# Interface replacements in a nanobody against a DUF3887 domain-containing protein

The target was a DUF3887 domain-containing protein from Acinetobacter sp. ANC 3832.

Target sequence: MPLSACEKIKDTILNKLEAQIPESSTAQNEKAEQLYHAVIQRDIGNIHTLVGPNIRVELDQKPDVLKAVFEILPNYEAKNPSIVMTMKAIEPPLGKVTKIGYKYDYPNQPILFSVVYKGHDGGDEIVGFWVQPL

Starting nanobody sequence: EVQLVESGGGTVQPGGSLRLSCEVSGTSFFIIIMGWDRQAPGKQRELVATIRFDGITNYADSVKGRFAISRDKDKNTVYLEMNNLKPEDTAVYYCDVQVWGGYFLRPLHSWGQGTQVTVSS

In silico complex, binder last:
């Protein structure tokens, strides 16, 4: 297999008590997948339901942000994403955040789909996301 | 926030070589793409070379086979080895770093102040 598959990220951590802090939780990865599908479907209503209140405010105040996201991410599904980046950070004013980068391999242009979750505890409240070509 | 420290520019004769360096420092960031742009007098800024976090490189056609981009896995430093330099390579070269560090709906992009490369005929 080439680089790691998303479905395998949990296998080692669940076998050890606090030996390694999980890079992502099942809840986080499931919500990122739901958000990805809402974005490829251009389903703005569902995007709003999936993200936290600070993002909903930003989307209402900056409607061109989603337009830019839609220009970068194709409107069809890529195969099996992989987690290629994780970071736990403390970022005022939000405090503790977990950032996860999901790589989607489109034929001519891999896309990095990035999601920011509140906290370091595996919670799935989304407080940021963006896309970028690789 | 990130800081960029560029070095390695200078004057060389045609056929010569130079090595540019860019050291990136800061807190709470990952580097997604590192690279070099250049701008010659009277011309538009153009991409020269990039290296992704996973090692994939890309080059402008005009420099393929002559320039090599690399990064130091122990530091956040990118290098551009420039060989067989030609007068048309004369330009200001800018380190160009795209970081993964924001929490809003856009990535962060940073450029250095540039370093002059002059290839005298």
């Amino acid at each position: 297999m080439p680089l790691s598959a998303c479905e395998k990220i949990k296998d080692t951590i669940l076998n050890k008590l606090e030996a390694q802090i999980p890079e992502s939780s099942t809840a986080q990865n499931e919500k990122a997948e739901q958000l990805y599908h809402a974005v490829i479907q251009r389903d703005i209503g569902n995007i709003h339901t999936l993200v936290g209140p600070n993002i909903r405010v930003e989307l209402d105040q900056k409607p061109d942000v989603l337009k830019a996201v839609f220009e970068i991410l194709p409107n069809y599904e890529a195969k099996n994403p992989s987690i290629v980046m994780t970071m736990k950070a403390i970022e005022p004013p939000l405090g503790k955040v977990t950032k996860i980068g999901y790589k989607y391999d489109y034929p001519n242009q891999p896309i990095l789909f990035s999601v920011v979750y509140k906290g370091h505890d595996g919670g799935d409240e989304i407080v940021g996301f963006w896309v970028q070509p690789l | 926030e990130v800081q960029l420290v560029e070095s390695g520019g200078g004057t060389v004769q045609p056929g010569g070589s130079l090595r540019l360096s860019c050291e990136v420092s800061g807190t709470s960031f990952f580097i997604i793409i590192m690279g070099w742009d250049r701008q010659a007098p009277g011309k538009q800024r153009e991409l020269v070379a990039t290296i992704r976090f996973d090692g994939i490189t890309n080059y402008a056609d005009s420099v393929k086979g002559r320039f090599a981009i690399s990064r130091d896995k122990d530091k956040n430093t990118v290098y551009l080895e420039m060989n067989n330099l030609k007068p048309e390579d004369t330009a200001v070269y800018y380190c160009d770093v795209q970081v993964w560090g924001g929490y809003f709906l856009r990535p962060l992009h940073s450029w250095g102040q540039g370093t002059q490369v002059t290839v005298s005929s």

All structures and effects on binding were predicted by computation, and none was measured.

## The CDR loops and the target's helices and C terminus

In the first step, introducing p.Ser28Thr and p.Phe104Ile into the binder raised its predicted affinity, and the variant became the parent, the design on which further replacements were made. In CDR3, Phe104 had rested against target Glu58, whereas Ile104 reached the hydrophobic target residues Ile55 and Val65. The binder shifted, and its Val99 and Gly101 gained backbone hydrogen bonds to target Gln132. Position 28 lost its marginal contact with target Met87, leaving Ile104 the likelier contributor.

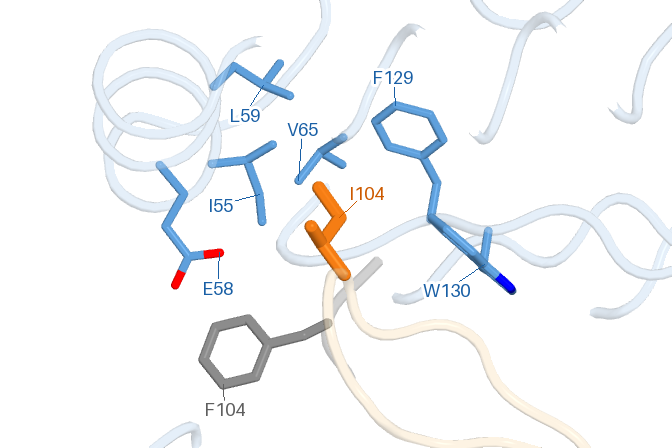
The p.Phe104Ile site with target Ile55, Glu58 and Val65, showing the old side chain in gray, the new one in orange and target residues in blue. Only one of the repeated predictions is pictured each time, with dashes for its possible hydrogen bonds; the text follows the consensus of the predictions, so the two can differ.

Following p.Ile33Asn and p.Arg52Lys, the modelled complex showed severely impaired binding, and the parent was retained. Both original side chains had lain against the target's C-terminal Leu134, with Arg52 also near the like charge of target Lys103. The variant could not be placed reliably. Lysine preserved that charge, while polar asparagine may have been a poor partner for leucine.

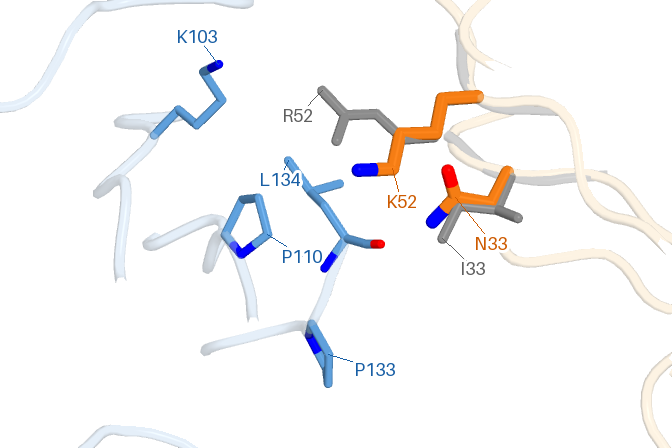
The p.Arg52Lys and p.Ile33Asn variant laid onto the parent's pose, with target Lys103, Pro133 and Leu134.

With p.Phe53Leu and p.Arg106Lys introduced, predicted affinity fell sharply, and the pair was discarded. Binder Phe53 had contacted target Val84, while Arg106 had only grazed target Glu91. No dependable pose emerged, but the loss of an aromatic ring against a hydrophobic strand residue seemed the more probable cause.

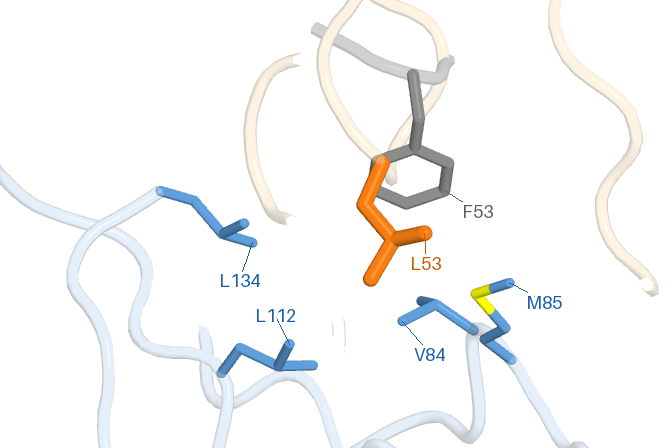
The p.Phe53Leu site with target Val84, Met85, Leu112 and Leu134.

Given p.Phe30Asp and p.Arg52Gly, the variant was expected to fall far short of the parent in binding. Binder Phe30 had covered target Met85, and Arg52 had leaned on target Leu134. The new arrangement was uncertain, although placing a carboxylate beside methionine and removing the arginine side chain could each have cost nonpolar contact.

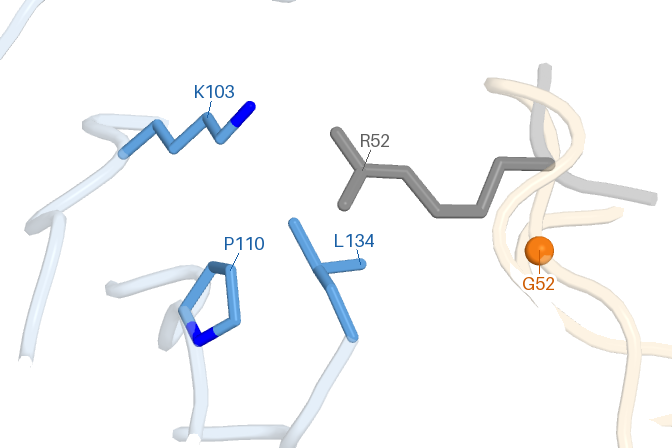
The p.Arg52Gly site with target Lys103, Pro110 and Leu134.

The variant carrying p.Arg52Thr and p.Ile104Phe was predicted to associate less readily than the parent. Thr52 kept the contact with target Leu134 without a positive charge, and in the shifted pose binder Asp54 formed a salt bridge with target Lys103. However, Phe104 left target Ile55 and Val65 and merely brushed Glu58, and the backbone bonds to target Gln132 disappeared. This reversal of the first step suggested that the helical patch preferred an aliphatic side chain.

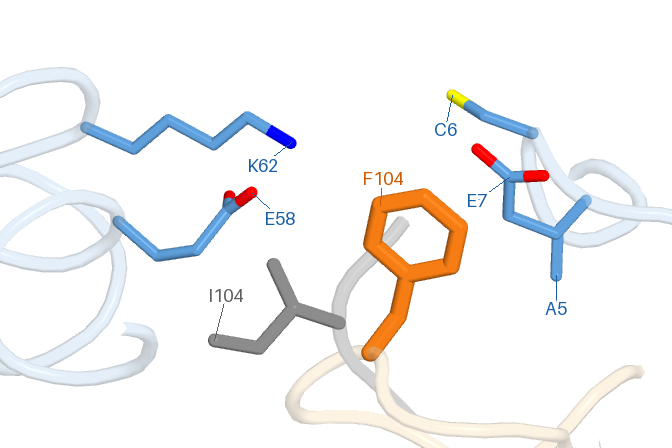
The p.Ile104Phe site, with the parent laid onto the new pose, near target Glu58 and Lys62.

Introducing p.Ile33Lys and p.Leu105Asp raised the binder's computed affinity, and this variant became the parent. Lys33 lay against target Leu134, as isoleucine had, and added a hydrogen bond to its backbone, a combination suited to a long hydrocarbon stem ending in an amine. Asp105 exchanged leucine's contacts with target Lys62 and Val65 for a salt bridge to Lys62. Binder Phe53 also regained target Met85. Either replacement, or both, could have supplied the gain.

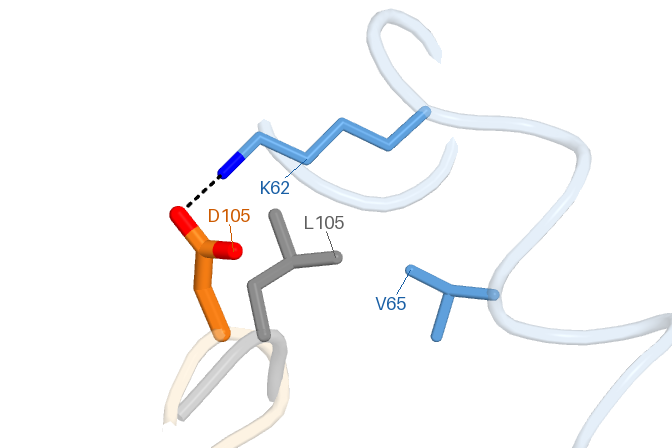
The p.Leu105Asp site with target Lys62 and Val65.

## CDR3 and the target's strands

Following p.Ile32Leu and p.Trp100Tyr, predicted binding was greatly impaired, and the parent stood. Binder Ile32 had touched target Met85, Leu112 and Gln132. Binder Trp100 had spanned target Met85, Thr86, Met87, Lys99 and Ile100, with hydrogen bonds to Ser114 and Lys99. No credible pose was found; the smaller tyrosine may have failed to cover this surface, although altered branching at position 32 could also have mattered.

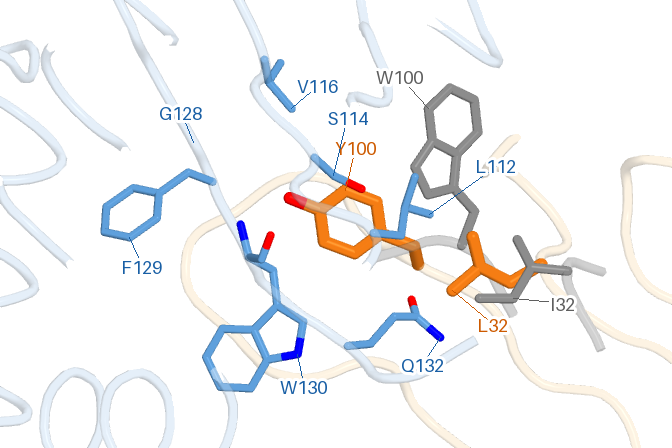
The p.Trp100Tyr and p.Ile32Leu sites with target Leu112, Ser114 and Gln132.

With p.Gly102Asp and p.Asp105Ser introduced, modelled affinity fell, and neither was kept. Binder Gly102 had shared a main-chain hydrogen bond with target Phe129. Asp102 instead formed a salt bridge with target Lys99, but approached the like charge of target Glu91, from which binder Tyr103 disengaged. Binder Gly101 lost its backbone bond to target Lys99, and neutral Ser105 could not sustain the bridge to target Lys62. The new ion pair apparently did not repay these losses.

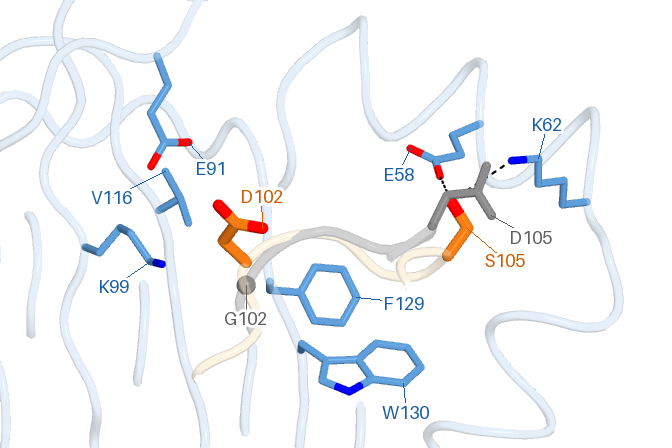
The p.Gly102Asp and p.Asp105Ser sites with target Lys62, Glu91, Lys99 and Phe129.

Given p.Gln98Glu and p.Gly102Glu, the variant was expected to bind less well than the parent. Glu98 preserved glutamine's hydrogen bond to target Gln132. Glu102 contacted target Val116 and paired with Lys99 near Glu91, giving up the bond to target Phe129, while binder Gly101 and Tyr103 again lost contacts. The repeated pattern suggested that an acidic side chain here disturbed the seating of the loop.

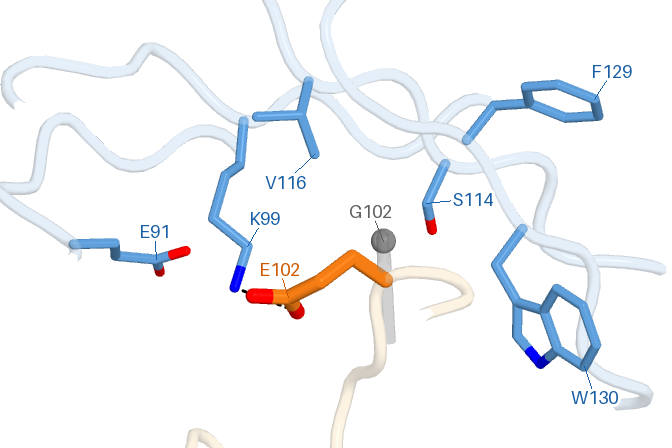
The p.Gly102Glu site with target Glu91, Lys99, Val116 and Phe129.

The variant combining p.Phe30Leu, p.Gly101Ala, p.Asp105Pro and p.Leu108Phe was predicted to associate far less readily than the parent. It adopted a different pose, in which position 30 moved from target Met85 to Pro133, and position 108 from target Trp130 and Gln132 to Leu3. Ala101 bonded to target Val131 instead of Lys99 and Gln132, and Pro105 met target Leu94 and Val116 instead of Lys62. Alanine and proline both restrict the backbone more than the residues they replaced, which may have disfavored the parent's loop shape.

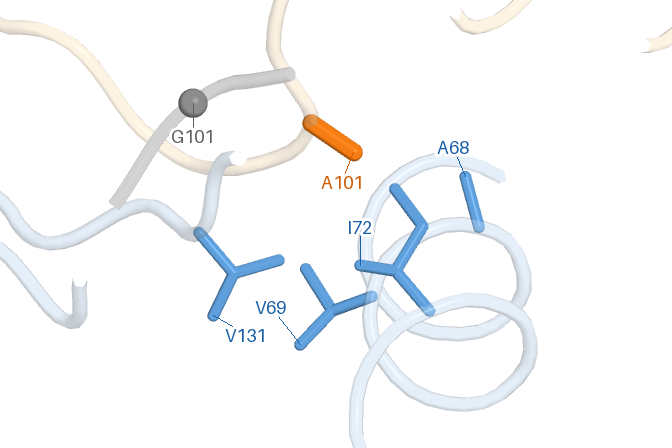
The p.Gly101Ala site, with the parent laid onto the new pose, near target Ala68, Val69 and Val131.

Introducing p.Phe53Arg and p.Gly101Asn greatly lowered predicted affinity, and the parent was retained. The variant had no trustworthy placement. Arginine brought charge to where Phe53 had met the nonpolar target Val84 and Met85, and asparagine may have hindered the backbone bonds that glycine had made to target Lys99 and Gln132.

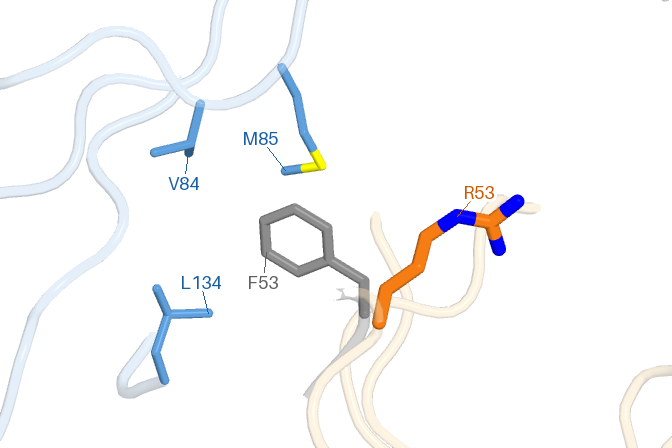
The p.Phe53Arg site, with the variant laid onto the parent's pose, near target Val84, Met85 and Leu134.

## The CDR3 tip and its flanks

Following p.Phe53Asp and p.Ile104Val, computed binding was severely impaired, and the pair was dropped. Phe53 had adjoined target Val84 and Met85, and Ile104 target Glu58 and Val65; the new contacts could not be established. Variants bearing leucine, arginine or aspartate at position 53 had now all fared badly, consistent with a need for the ring, although the shorter Val104 might also have contributed.

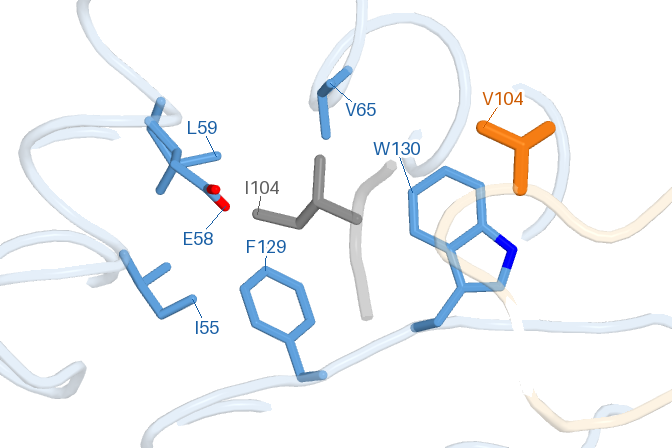
The p.Ile104Val site, with the variant laid onto the parent's pose, near target Ile55, Glu58 and Val65.

With p.Tyr103Lys and p.Asp105Ile introduced, predicted affinity fell far below the parent's. Tyr103 had hydrogen-bonded to target Glu91 and rested on Leu94 and Val116. Lys103 found no stable partner despite the nearby glutamate, suggesting that charge could not substitute for the ring. Ile105 traded the salt bridge with target Lys62 for contact with Val65, and the shifted binder lost hydrogen bonds to target Phe129 and Gln132.

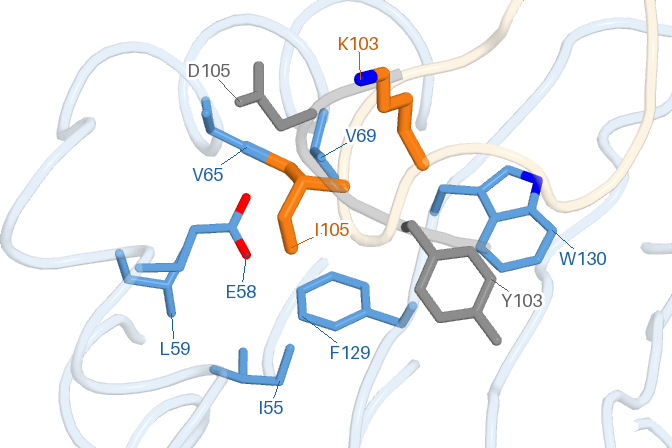
The p.Tyr103Lys and p.Asp105Ile sites with target Glu58, Val65 and Phe129.

Given p.Gln98Asp, p.Ile104Leu, p.Pro107Glu and p.Leu108Ile, the variant was expected to surpass the parent in binding, and it took the parent's place. Leu104 kept isoleucine's contacts with target Glu58 and Val65 and also reached Ile55, Leu59 and Phe129. Asp98 lost the hydrogen bond to target Gln132, Ile108 kept target Gln132 but lost Trp130, and position 107 had no lasting contact before or after. A better fit of leucine in the hydrophobic patch was thus the most plausible explanation, though it was not tested alone.

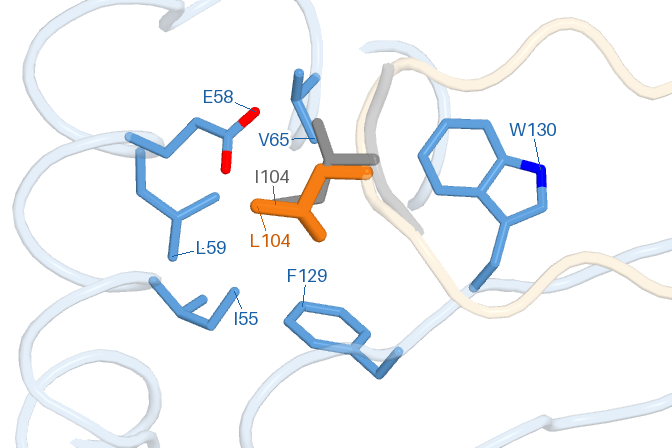
The p.Ile104Leu site with target Ile55, Glu58, Leu59, Val65 and Phe129.

The variant carrying p.Tyr103Thr and p.Leu104Gly was predicted to associate much less readily than this new parent. Its pose was unresolved. Threonine was probably too short to span target Glu91, Leu94 and Val116 as tyrosine had, and glycine offered no side chain to the patch that leucine had occupied.

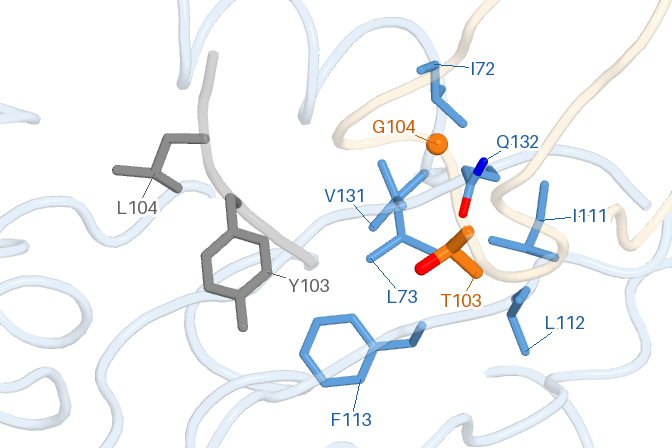
The p.Tyr103Thr and p.Leu104Gly variant laid onto the parent's pose, with target Leu112, Phe113, Val131 and Gln132.

## The surface around target Met85 and Lys99

Introducing p.Phe30Pro, p.Lys33Arg, p.Trp100Phe and p.Gly102Phe greatly lowered modelled affinity, and the parent stood. Pro30 still met target Met85, whereas Arg33 loosened the contact with target Leu134. Phe100 covered much the same surface as tryptophan but lacked its hydrogen bonds to target Ser114 and Lys99. Phe102 touched target Val116 and Gly128 without glycine's bond to Phe129, and bonds from binder Gly101 to target Gln132 and binder Tyr103 to target Glu91 vanished. Added nonpolar contact seemingly could not replace this polar network.

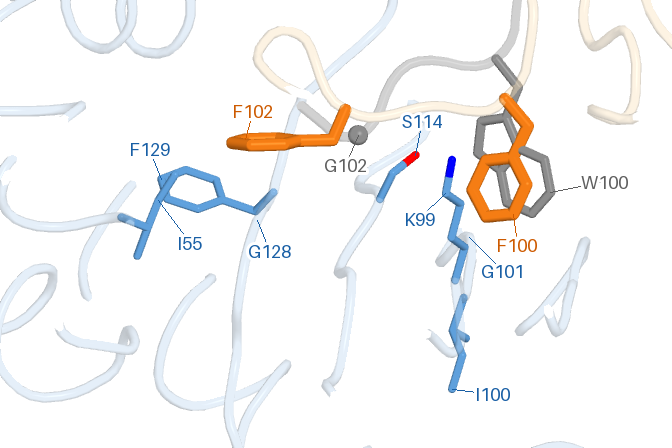
The p.Trp100Phe and p.Gly102Phe sites with target Lys99, Ser114, Gly128 and Phe129.

Following p.Phe30Leu, p.Arg52Ile, p.Trp100Asp and p.Gly102Val, predicted binding was severely impaired, and none was carried forward. Without a reliable pose, the fate of the contacts from positions 30 and 52 to target Met85 and Leu134 was unknown. A small, charged aspartate was unlikely to replace tryptophan across the strands, and branched valine may have strained the backbone that had bonded to target Phe129.

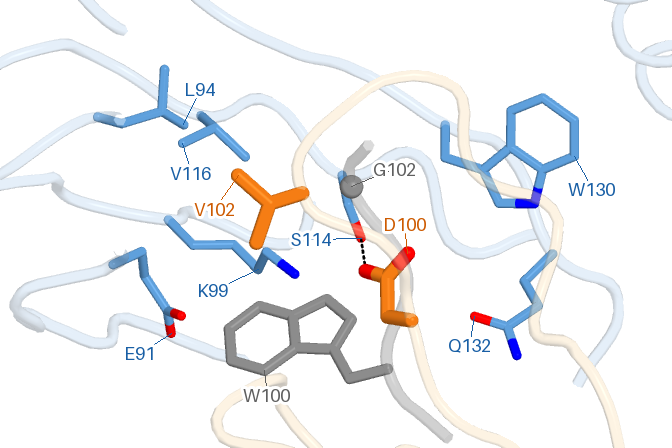
The p.Trp100Asp and p.Gly102Val sites with target Glu91, Lys99, Ser114 and Val116.

## The interface as a whole

The best design arose in the fourteenth step and differed from the start by p.Ser28Thr, p.Ile33Lys, p.Gln98Asp, p.Phe104Leu, p.Leu105Asp, p.Pro107Glu and p.Leu108Ile. It was predicted to bind far better than the starting nanobody, and its interface was modelled with moderate confidence.

Final sequence: EVQLVESGGGTVQPGGSLRLSCEVSGTTFFIIKMGWDRQAPGKQRELVATIRFDGITNYADSVKGRFAISRDKDKNTVYLEMNNLKPEDTAVYYCDVDVWGGYLDREIHSWGQGTQVTVSS

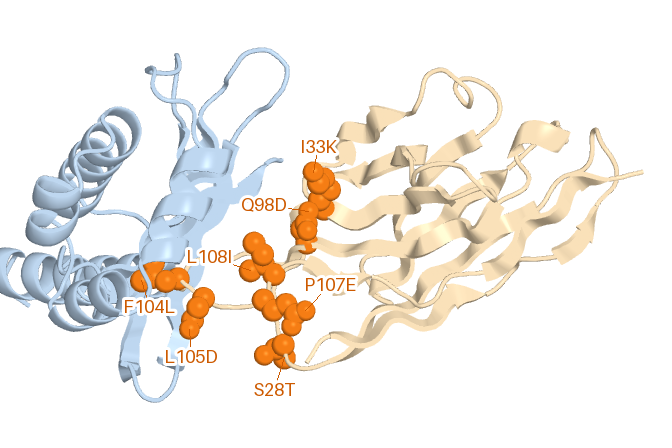
The whole final complex, with the target in pale blue, the binder in pale orange and side chains that differ from the start as orange spheres.

Because replacements were always made in groups, preferences at single positions remained inferences. The predictions favored an interface carried by CDR3, with Trp100 lying across the target's strands and bonding to its Ser114, and with Val99, Gly101 and Gly102 making backbone bonds to target Gln132, Lys99 and Phe129. They favored tyrosine at position 103, offering a polar group to target Glu91 and a ring to Leu94 and Val116, and leucine at position 104 against the target's helices.

Around this core, the favored designs kept hydrophobic Phe30, Ile32 and Phe53 beside target Met85, and long Lys33 and Arg52 against target Leu134. Support for Asp105 was weaker, since its salt bridge was absent from the final model, as was the hydrogen bond from Lys33. The predictions argued against shrinking or charging the binder's aromatic residues at positions 30, 53, 100 and 103, against phenylalanine or a short residue at 104, and against adding side chains at 101 or 102, even where doing so offered a new salt bridge.